User: The target is a DUF3106 domain-containing protein from Myxococcota.

Target sequence: MNGLMEATRQRLEHWETRLQRALTRSSPAAQARIQRELMELWDRKHALPELSEEQLRTLHTHLQREPSEWLRTPMASAA

Starting nanobody, numbered sequentially along the chain: QVQLQESGGGLVQPGGSLRLSCAASGSISSMNVMGWYRQTPGNQRELVATITIFGRTRYADSLKGRFTISRENAENTVYLQMNSLKPEDTAIYYCKYVIYRSMNDSYEYWGQGTQVTVSS

Predicted starting complex, target first:
């Protein structure tokens, strides 16, 4: 799954860039949320080599949406 | 510098349970992930489970349902509840503490490991 891993990495970097940009323009409450989302993205980028094929596909699907939409549920832990 | 102290390993019969603990001390970060990895002789360490400071968990697919990771943030401690243990779970279990500082900047700290042996 080299192509899927690279596509997933690119989506992670896309969202990281967008969140970092949003952080500088946000209220203190939104900054706290965005910082948590950034940490979650950093951890997933760090974890890419450890993911199973199924976990990688699940993560890639999640990354089609804004992190706030798929990180909102605390128990969505598969990827 | 972060120091990690694992405990709770030991010898157990197939089907049994163990609970591992790992306490972190030293330069504790507010942006961390703790986890458990395991290693058998001749193999690389493999993921068992991780949990972020915000409570989001991740498990190796092969272990889904048998192991539960949890953490107590006030004590900087992570736990691994291992149920329905099988001989193939025999390994050295290592605690891991990861600090994220930026997009490409992380630091990893490892414990010394605790032996889990599942044997009749």
């Amino acid at each position: 799954m080299n192509g899927l891993m690279e596509a997933t990495r690119q989506r992670l970097e896309h969202w990281e860039t967008r969140l970092q940009r949003a952080l500088t323009r946000s209220s203190p409450a939104a900054q706290a949320r965005i910082q948590r989302e950034l940490m979650e993205l950093w951890d997933r980028k760090h974890a890419l080599p450890e993911l199973s094929e199924e976990q990688l596909r699940t993560l890639h699907t999640h990354l089609q949406r804004e992190p706030s939409e798929w990180l909102r549920t605390p128990m969505a832990s598969a990827a | 510098q972060v120091q990690l102290q694992e405990s709770g390993g030991g010898l157990v019969q197939p089907g049994g349970s163990l609970r591992l603990s790992c306490a972190a001390s030293g330069s504790i970060s507010s942006m961390n992930v703790m986890g458990w990895y395991r290693q058998t002789p001749g193999n690389q360490r493999e993921l068992v489970a991780t949990i972020t400071i915000f409570g989001r968990t991740r498990y190796a697919d092969s272990l889904k349902g048998r192991f539960t990771i949890s953490r107590e943030n006030a004590e900087n401690t992570v736990y691994l509840q291992m149920n329905s243990l099988k001989p193939e779970d025999t390994a050295i279990y290592y605690c891991k503490y990861v600090i994220y500082r930026s997009m490409n900047d992380s630091y990893e700290y490892w414990g010394q490991g605790t032996q889990v042996t599942v044997s009749s």

Advisor: All structures here are computed, and each outcome rests on a model's scoring of the predicted interface rather than on measurement.

User: What does p.Thr57Lys do in the binder's CDR2?

Advisor: Predicted binding is essentially unchanged. Threonine has no consistent target contact, and lysine only grazes target Ser77. Binder Met103 gains contact with target Trp42 and Lys45, but the starting nanobody remains the best design so far.

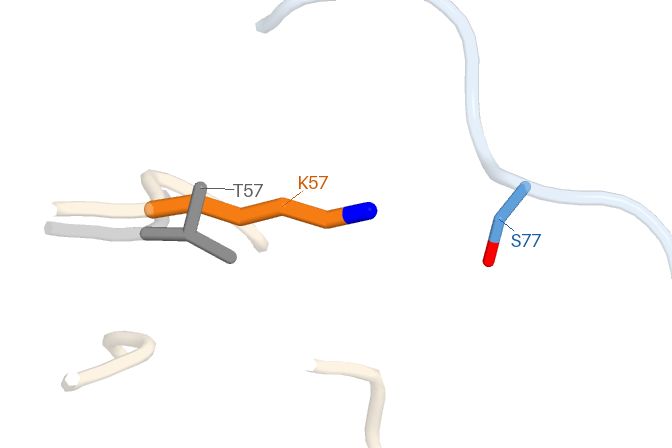
Position of p.Thr57Lys near target Ser77, with the old side chain gray, the new one orange and target residues blue. These views use one predicted model apiece and draw its polar contacts as dashes; the discussion ignores those that don't recur across predictions.

User: And the smaller p.Thr57Ser?

Advisor: The score is again about level, so threonine stays. Serine just brushes target Ser77, while binder Arg56 picks up target Met75. With long and short replacements behaving alike, position 57 seems peripheral.

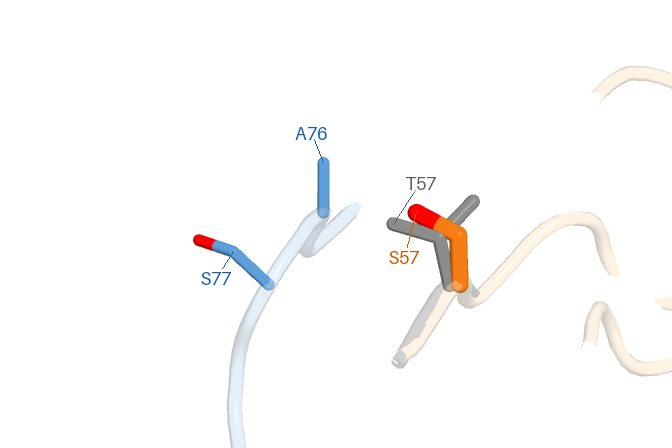
The p.Thr57Ser substitution beside target Ala76 and Ser77.

User: What about p.Tyr100Met in CDR3?

Advisor: This variant is expected to be a weaker binder and is dropped. Tyrosine lies against target Met39, Trp42, Asp43 and His46, and hydrogen-bonds to Asp43. Methionine keeps only Met39 and Trp42. Despite new contacts elsewhere, this partly greasy, partly polar helix face probably suits a ring bearing a hydroxyl.

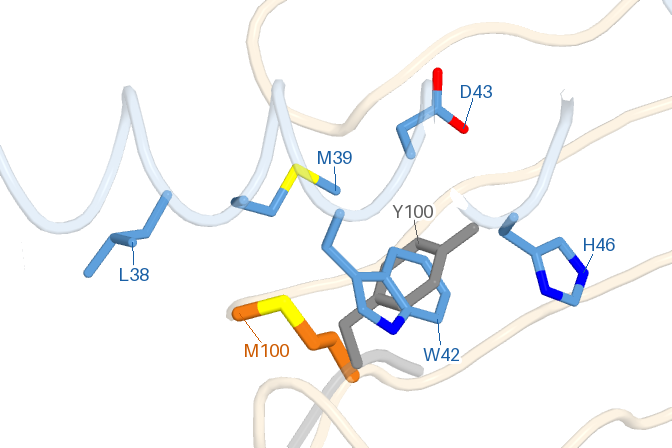
The p.Tyr100Met substitution among target Met39, Trp42, Asp43 and His46.

User: How does p.Arg58Val/p.Ser102Met fare?

Advisor: The modelled interface deteriorates sharply, with no reliable placement of the binder. In CDR2, Arg58 originally forms a salt bridge with target Glu50 and rests against Leu51; in CDR3, Ser102 only skims target Trp42. Valine cannot make that bridge, but the two substitutions' effects are inseparable here. Neither is kept.

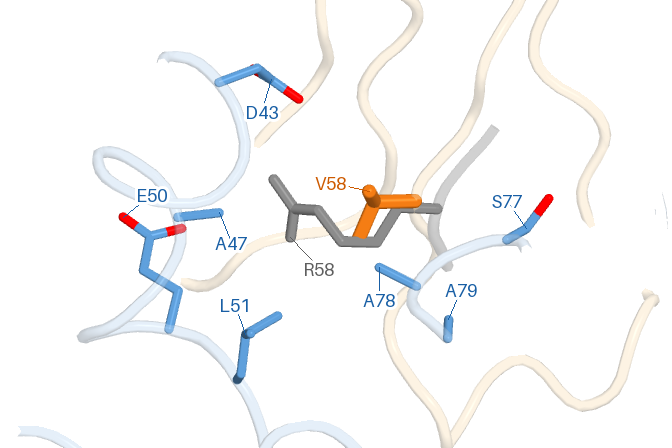
The p.Arg58Val substitution with target Asp43, Ala47, Glu50 and Leu51.

User: What happens with p.Met103Glu in CDR3?

Advisor: It is predicted to bind much more weakly and is discarded. Methionine sits against target Glu16, whereas the glutamate variant has no dependable pose. Placing one carboxylate beside another, while removing a hydrophobic side chain, is a plausible cause.

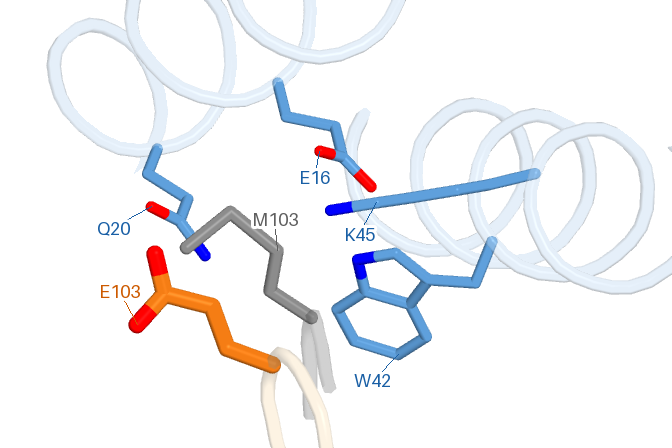
The p.Met103Glu variant laid onto the earlier pose, near target Glu16, Trp42 and Lys45.

User: And the combination p.Thr57Asp/p.Met103Glu?

Advisor: This too is far inferior by the score, and the starting design stands. No trustworthy complex emerges. Glu103 alone already has that effect, so little can be learned about aspartate at the loosely engaged position 57.

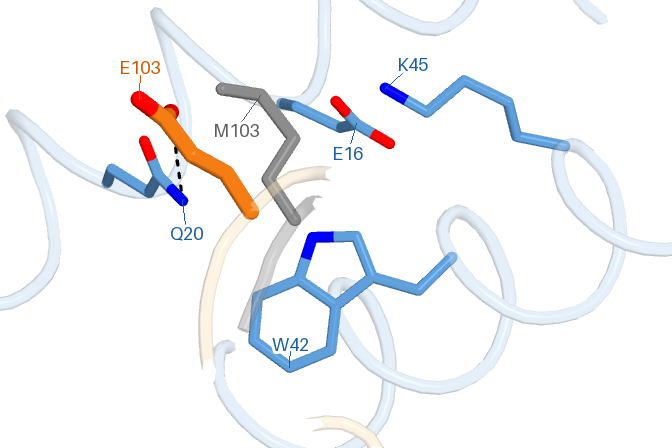
The p.Met103Glu substitution with target Glu16, Gln20, Trp42 and Lys45.

User: What does p.Arg58Phe do on its own?

Advisor: Predicted binding is much weaker, so arginine stays. The model cannot settle on a pose. Phenylalanine could in principle cover target Leu51, but cannot pair with Glu50, suggesting that bulk is no replacement for arginine's charge and reach.

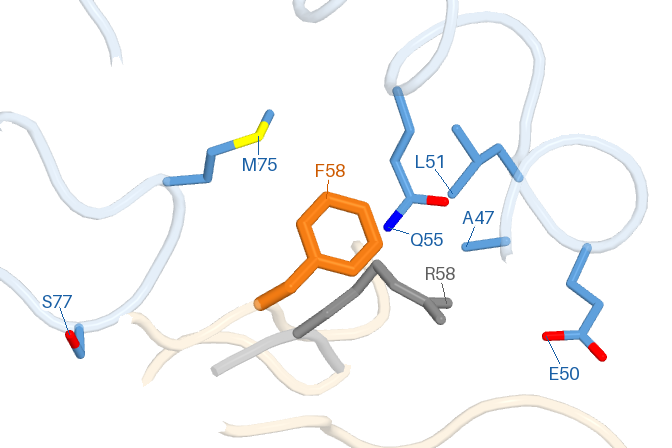
The p.Arg58Phe substitution near target Ala47, Glu50, Leu51 and Gln55.

User: What about another arginine, with p.Arg101Leu in CDR3?

Advisor: The modelled interface is about as good as before, and the substitution is not adopted. Both side chains make only glancing contact with target Trp42. Unlike Arg58, this arginine has no acidic partner on the target, which may explain the tolerance.

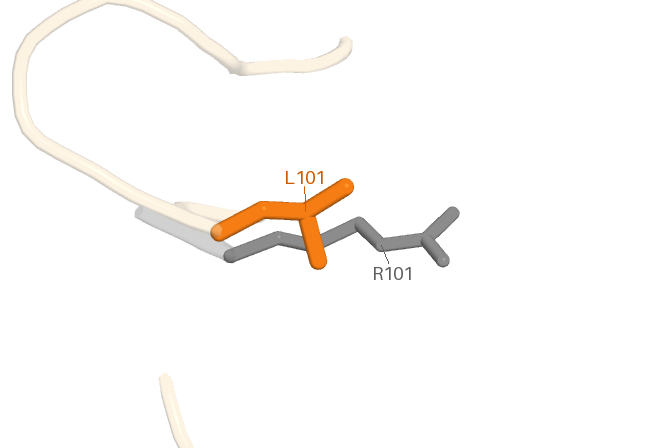
The p.Arg101Leu substitution, with no target residue close enough to be drawn.

User: How does p.Thr52Ile/p.Ser102Asp compare?

Advisor: It roughly ties with the best design so far, which is retained. In CDR2, Thr52 contacts target Met39 and Glu40 and hydrogen-bonds to Glu40. Isoleucine loses that bond but also reaches Asp43, perhaps an even trade. Asp102, like serine, hardly meets target Trp42. The two substitutions could also be offsetting each other.

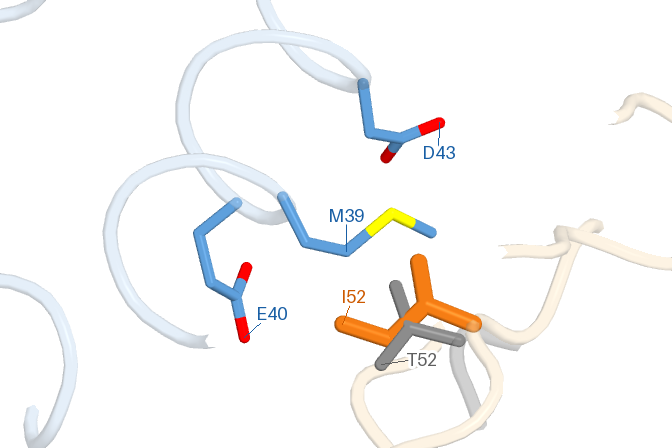
The p.Thr52Ile substitution beside target Met39, Glu40 and Asp43.

User: What is the effect of p.Arg56Ser in CDR2?

Advisor: The variant is predicted to bind more tightly and becomes the best design so far. Arginine makes a salt bridge with target Glu40 and hydrogen bonds to the backbone of Leu71 and Thr73, but lies near the positive Arg44. Serine simply hydrogen-bonds to Glu40. Binder Phe54 now also contacts Glu40, and Met103 meets target Trp42, although Asn104 loses its bond to target Lys45. Relief of charge repulsion may outweigh the lost interactions.

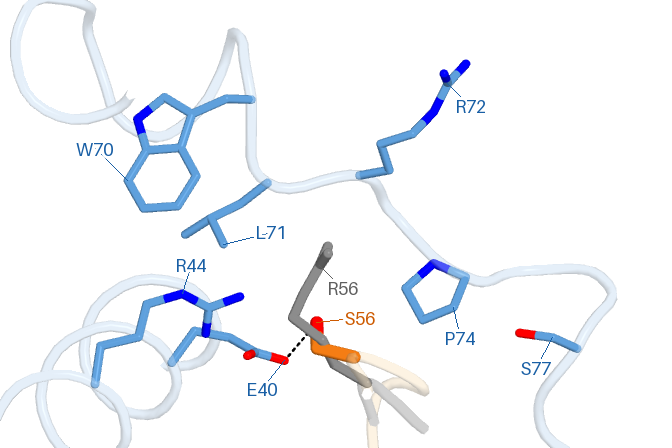
The p.Arg56Ser substitution with target Glu40, Arg44, Leu71 and Pro74.

User: With Ser56 in place, what does p.Ser102Trp do?

Advisor: A much weaker binder is expected, and serine is kept. Its marginal contact with target Trp42 gives way to an uncertain pose for the whole binder. An indole may crowd the target or distort CDR3, where the smaller aspartate was accommodated.

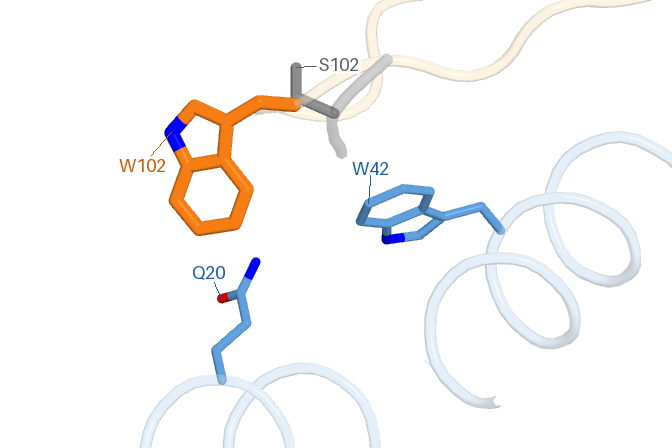
The p.Ser102Trp variant laid onto the earlier pose, near target Gln20 and Trp42.

User: What about p.Met31Phe/p.Phe54Ile, spanning CDR1 and CDR2?

Advisor: The modelled interface deteriorates greatly, and neither substitution goes forward. Phe31 keeps methionine's contacts with target Gln35 and Met39. Phe54, however, covers target Arg36, Met39, Glu40 and Pro74, and isoleucine retains only Glu40. Losing that broad aromatic surface is the likelier cause, though this pair cannot establish it.

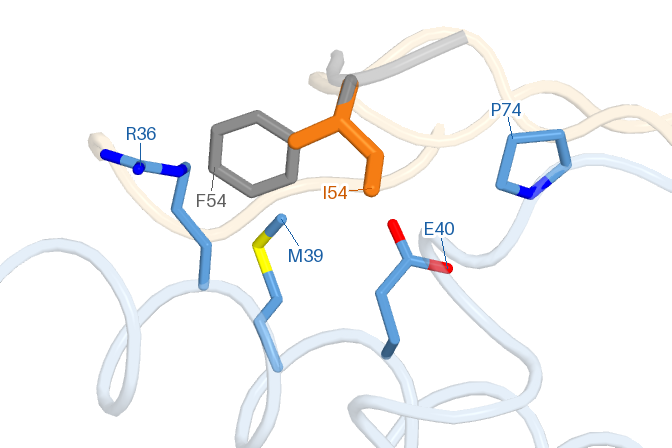
The p.Phe54Ile substitution among target Arg36, Met39, Glu40 and Pro74.

User: How does p.Ile99Arg/p.Ser106Ala in CDR3 turn out?

Advisor: It is superior by the score, and both substitutions join Ser56 in the best design so far. Neither isoleucine nor arginine at 99 contacts the target consistently. Ala106 lightly touches target His46, where serine had no regular contact, and binder Arg58 gains target Gln55. These small shifts do not clearly explain the gain, and neither substitution can be credited alone.

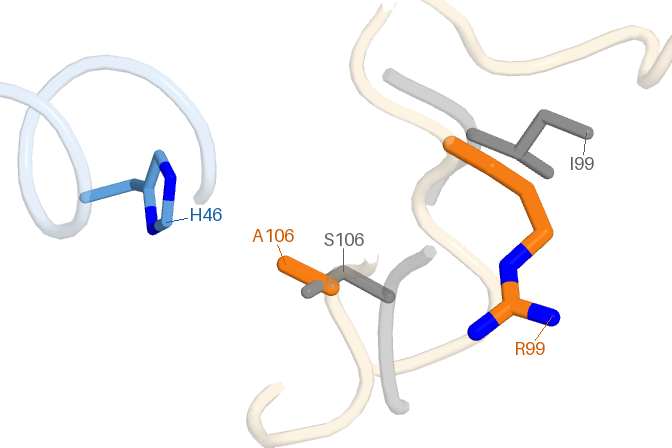
The p.Ile99Arg/p.Ser106Ala substitutions with target His46.

User: And p.Gly55Asp/p.Arg58Gly in CDR2?

Advisor: This pair is predicted to bind far more weakly and is set aside. No convincing pose remains. Gly55 had only skirted target Pro74, while Arg58 bridged to Glu50 and lay against Leu51 and Gln55. The result fits the other replacements of Arg58, although Asp55 could contribute by constraining the loop.

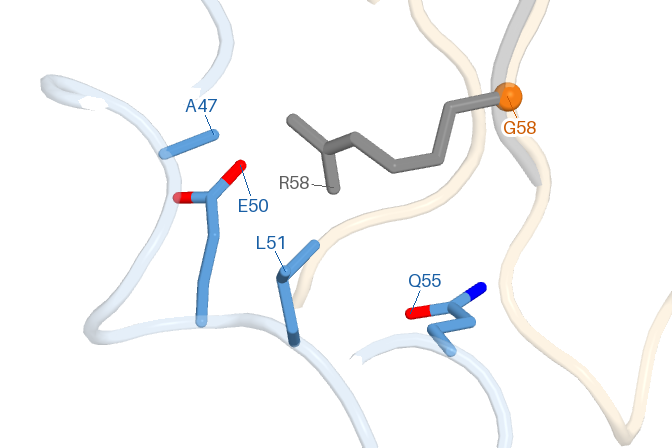
The p.Arg58Gly substitution laid onto the earlier pose, near target Glu50, Leu51 and Gln55.

User: What does p.Val33Ala do in CDR1?

Advisor: The modelled interface improves, making this the best design so far. Valine presses against target Asp43, while alanine scarcely reaches it. Binder Thr52 now contacts Asp43, Val98 meets target His46, and Met103 reaches target Leu12. Trimming a hydrophobic group beside a carboxylate may let the surrounding loops settle closer.

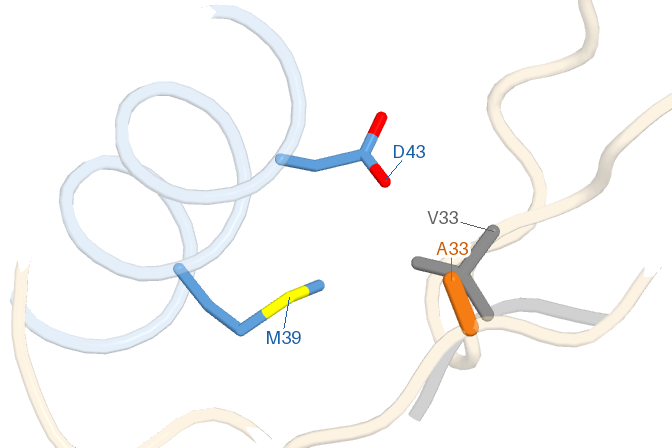
The p.Val33Ala substitution near target Met39 and Asp43.

User: On that background, what about p.Asn104Ser in CDR3?

Advisor: Expected binding hardly changes, and asparagine stays. Its hydrogen bond to target Lys45 is present again in the best design so far, whereas serine makes no lasting contact. That bond apparently adds little, perhaps because water competes for it.

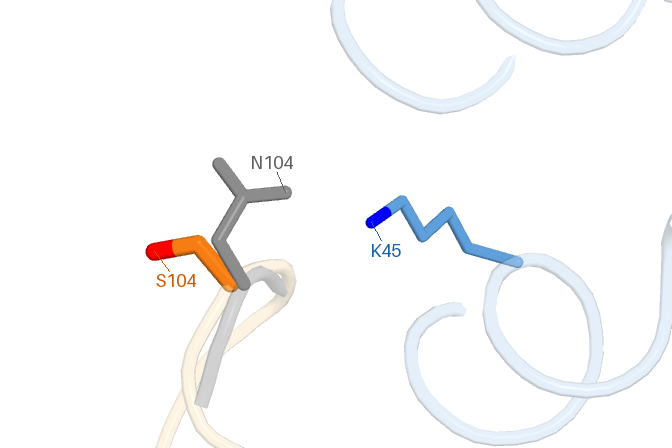
The p.Asn104Ser substitution beside target Lys45.

User: What does p.Thr52Val do?

Advisor: It is inferior by the score, so threonine is kept. Valine has nearly the same shape and still meets target Met39 and Asp43, but loses both the contact and the hydrogen bond with Glu40. The hydroxyl therefore seems useful. The earlier isoleucine kept contact with Glu40, which may have compensated, though it came with Asp102 on a different background.

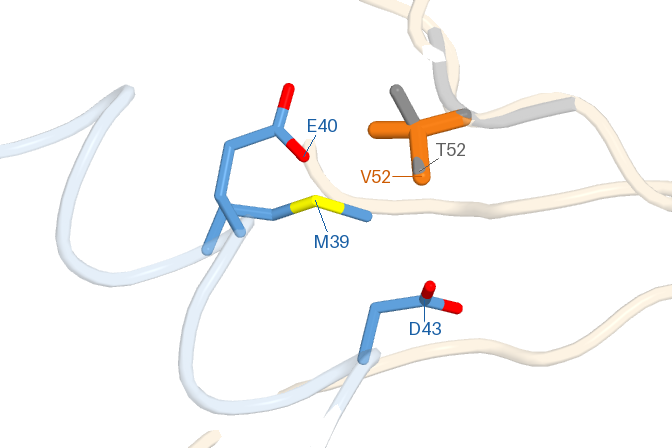
The p.Thr52Val substitution with target Met39, Glu40 and Asp43.

User: And p.Met31Tyr in CDR1?

Advisor: Predicted binding stays about the same, and methionine is retained. Tyrosine lies against the same target residues, Gln35 and Met39. This tolerance of a ring strengthens the suspicion that Ile54, rather than Phe31, harmed the earlier pair.

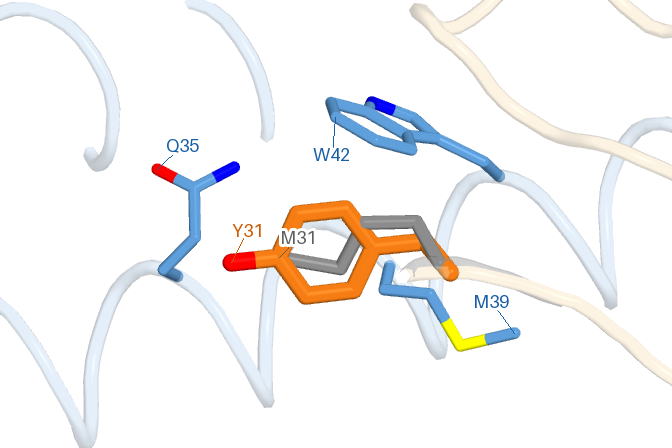
The p.Met31Tyr substitution near target Gln35, Met39 and Trp42.

User: Which design is best overall?

Advisor: It carries p.Val33Ala/p.Arg56Ser/p.Ile99Arg/p.Ser106Ala. It is expected to be a much stronger binder than the starting nanobody, and its interface is modelled with confidence.

Final sequence: QVQLQESGGGLVQPGGSLRLSCAASGSISSMNAMGWYRQTPGNQRELVATITIFGSTRYADSLKGRFTISRENAENTVYLQMNSLKPEDTAIYYCKYVRYRSMNDAYEYWGQGTQVTVSS

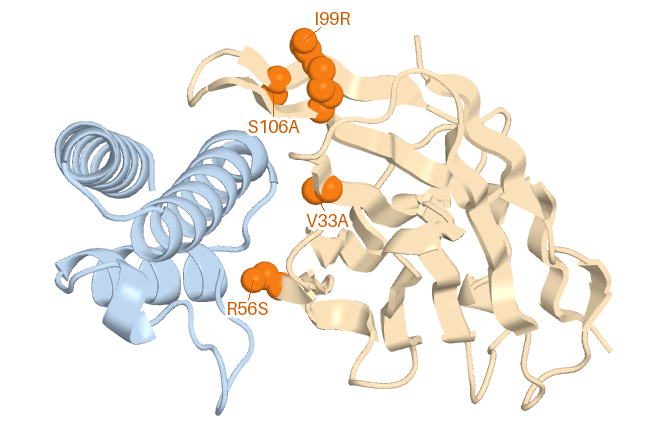
The whole final complex, with the target pale blue, the binder pale orange and the side chains that differ from the start as orange spheres.

User: What does this target want from a binder?

Advisor: The predictions favor aromatic coverage of the target helix around Met39, with polar partners for its acids. Binder Tyr100 spans target Met39, Trp42, Asp43 and His46, while Phe54 covers Arg36, Met39 and Glu40. Small hydroxyl side chains at binder positions 52 and 56 suit target Glu40. Binder Arg58 supplies a long positive side chain, finally pairing with both Asp43 and Glu50 of the target. Hydrophobic Met103 fits among target Leu12, Glu16, Leu41 and Trp42.

Binder Tyr37, Tyr59, Asp61 and Glu108 add hydrogen bonds, but their importance is untested. Alanine is favored over valine at binder position 33, and Arg99 with Ala106 is supported only as a pair. Positions 31, 57, 101 and 104 tolerate the single substitutions tried.

The predictions argue against replacing binder Arg58 or the rings at 54 and 100, and against valine at 52, tryptophan at 102, an acid at 103 beside target Glu16, or a long positive side chain at 56 beside target Arg44.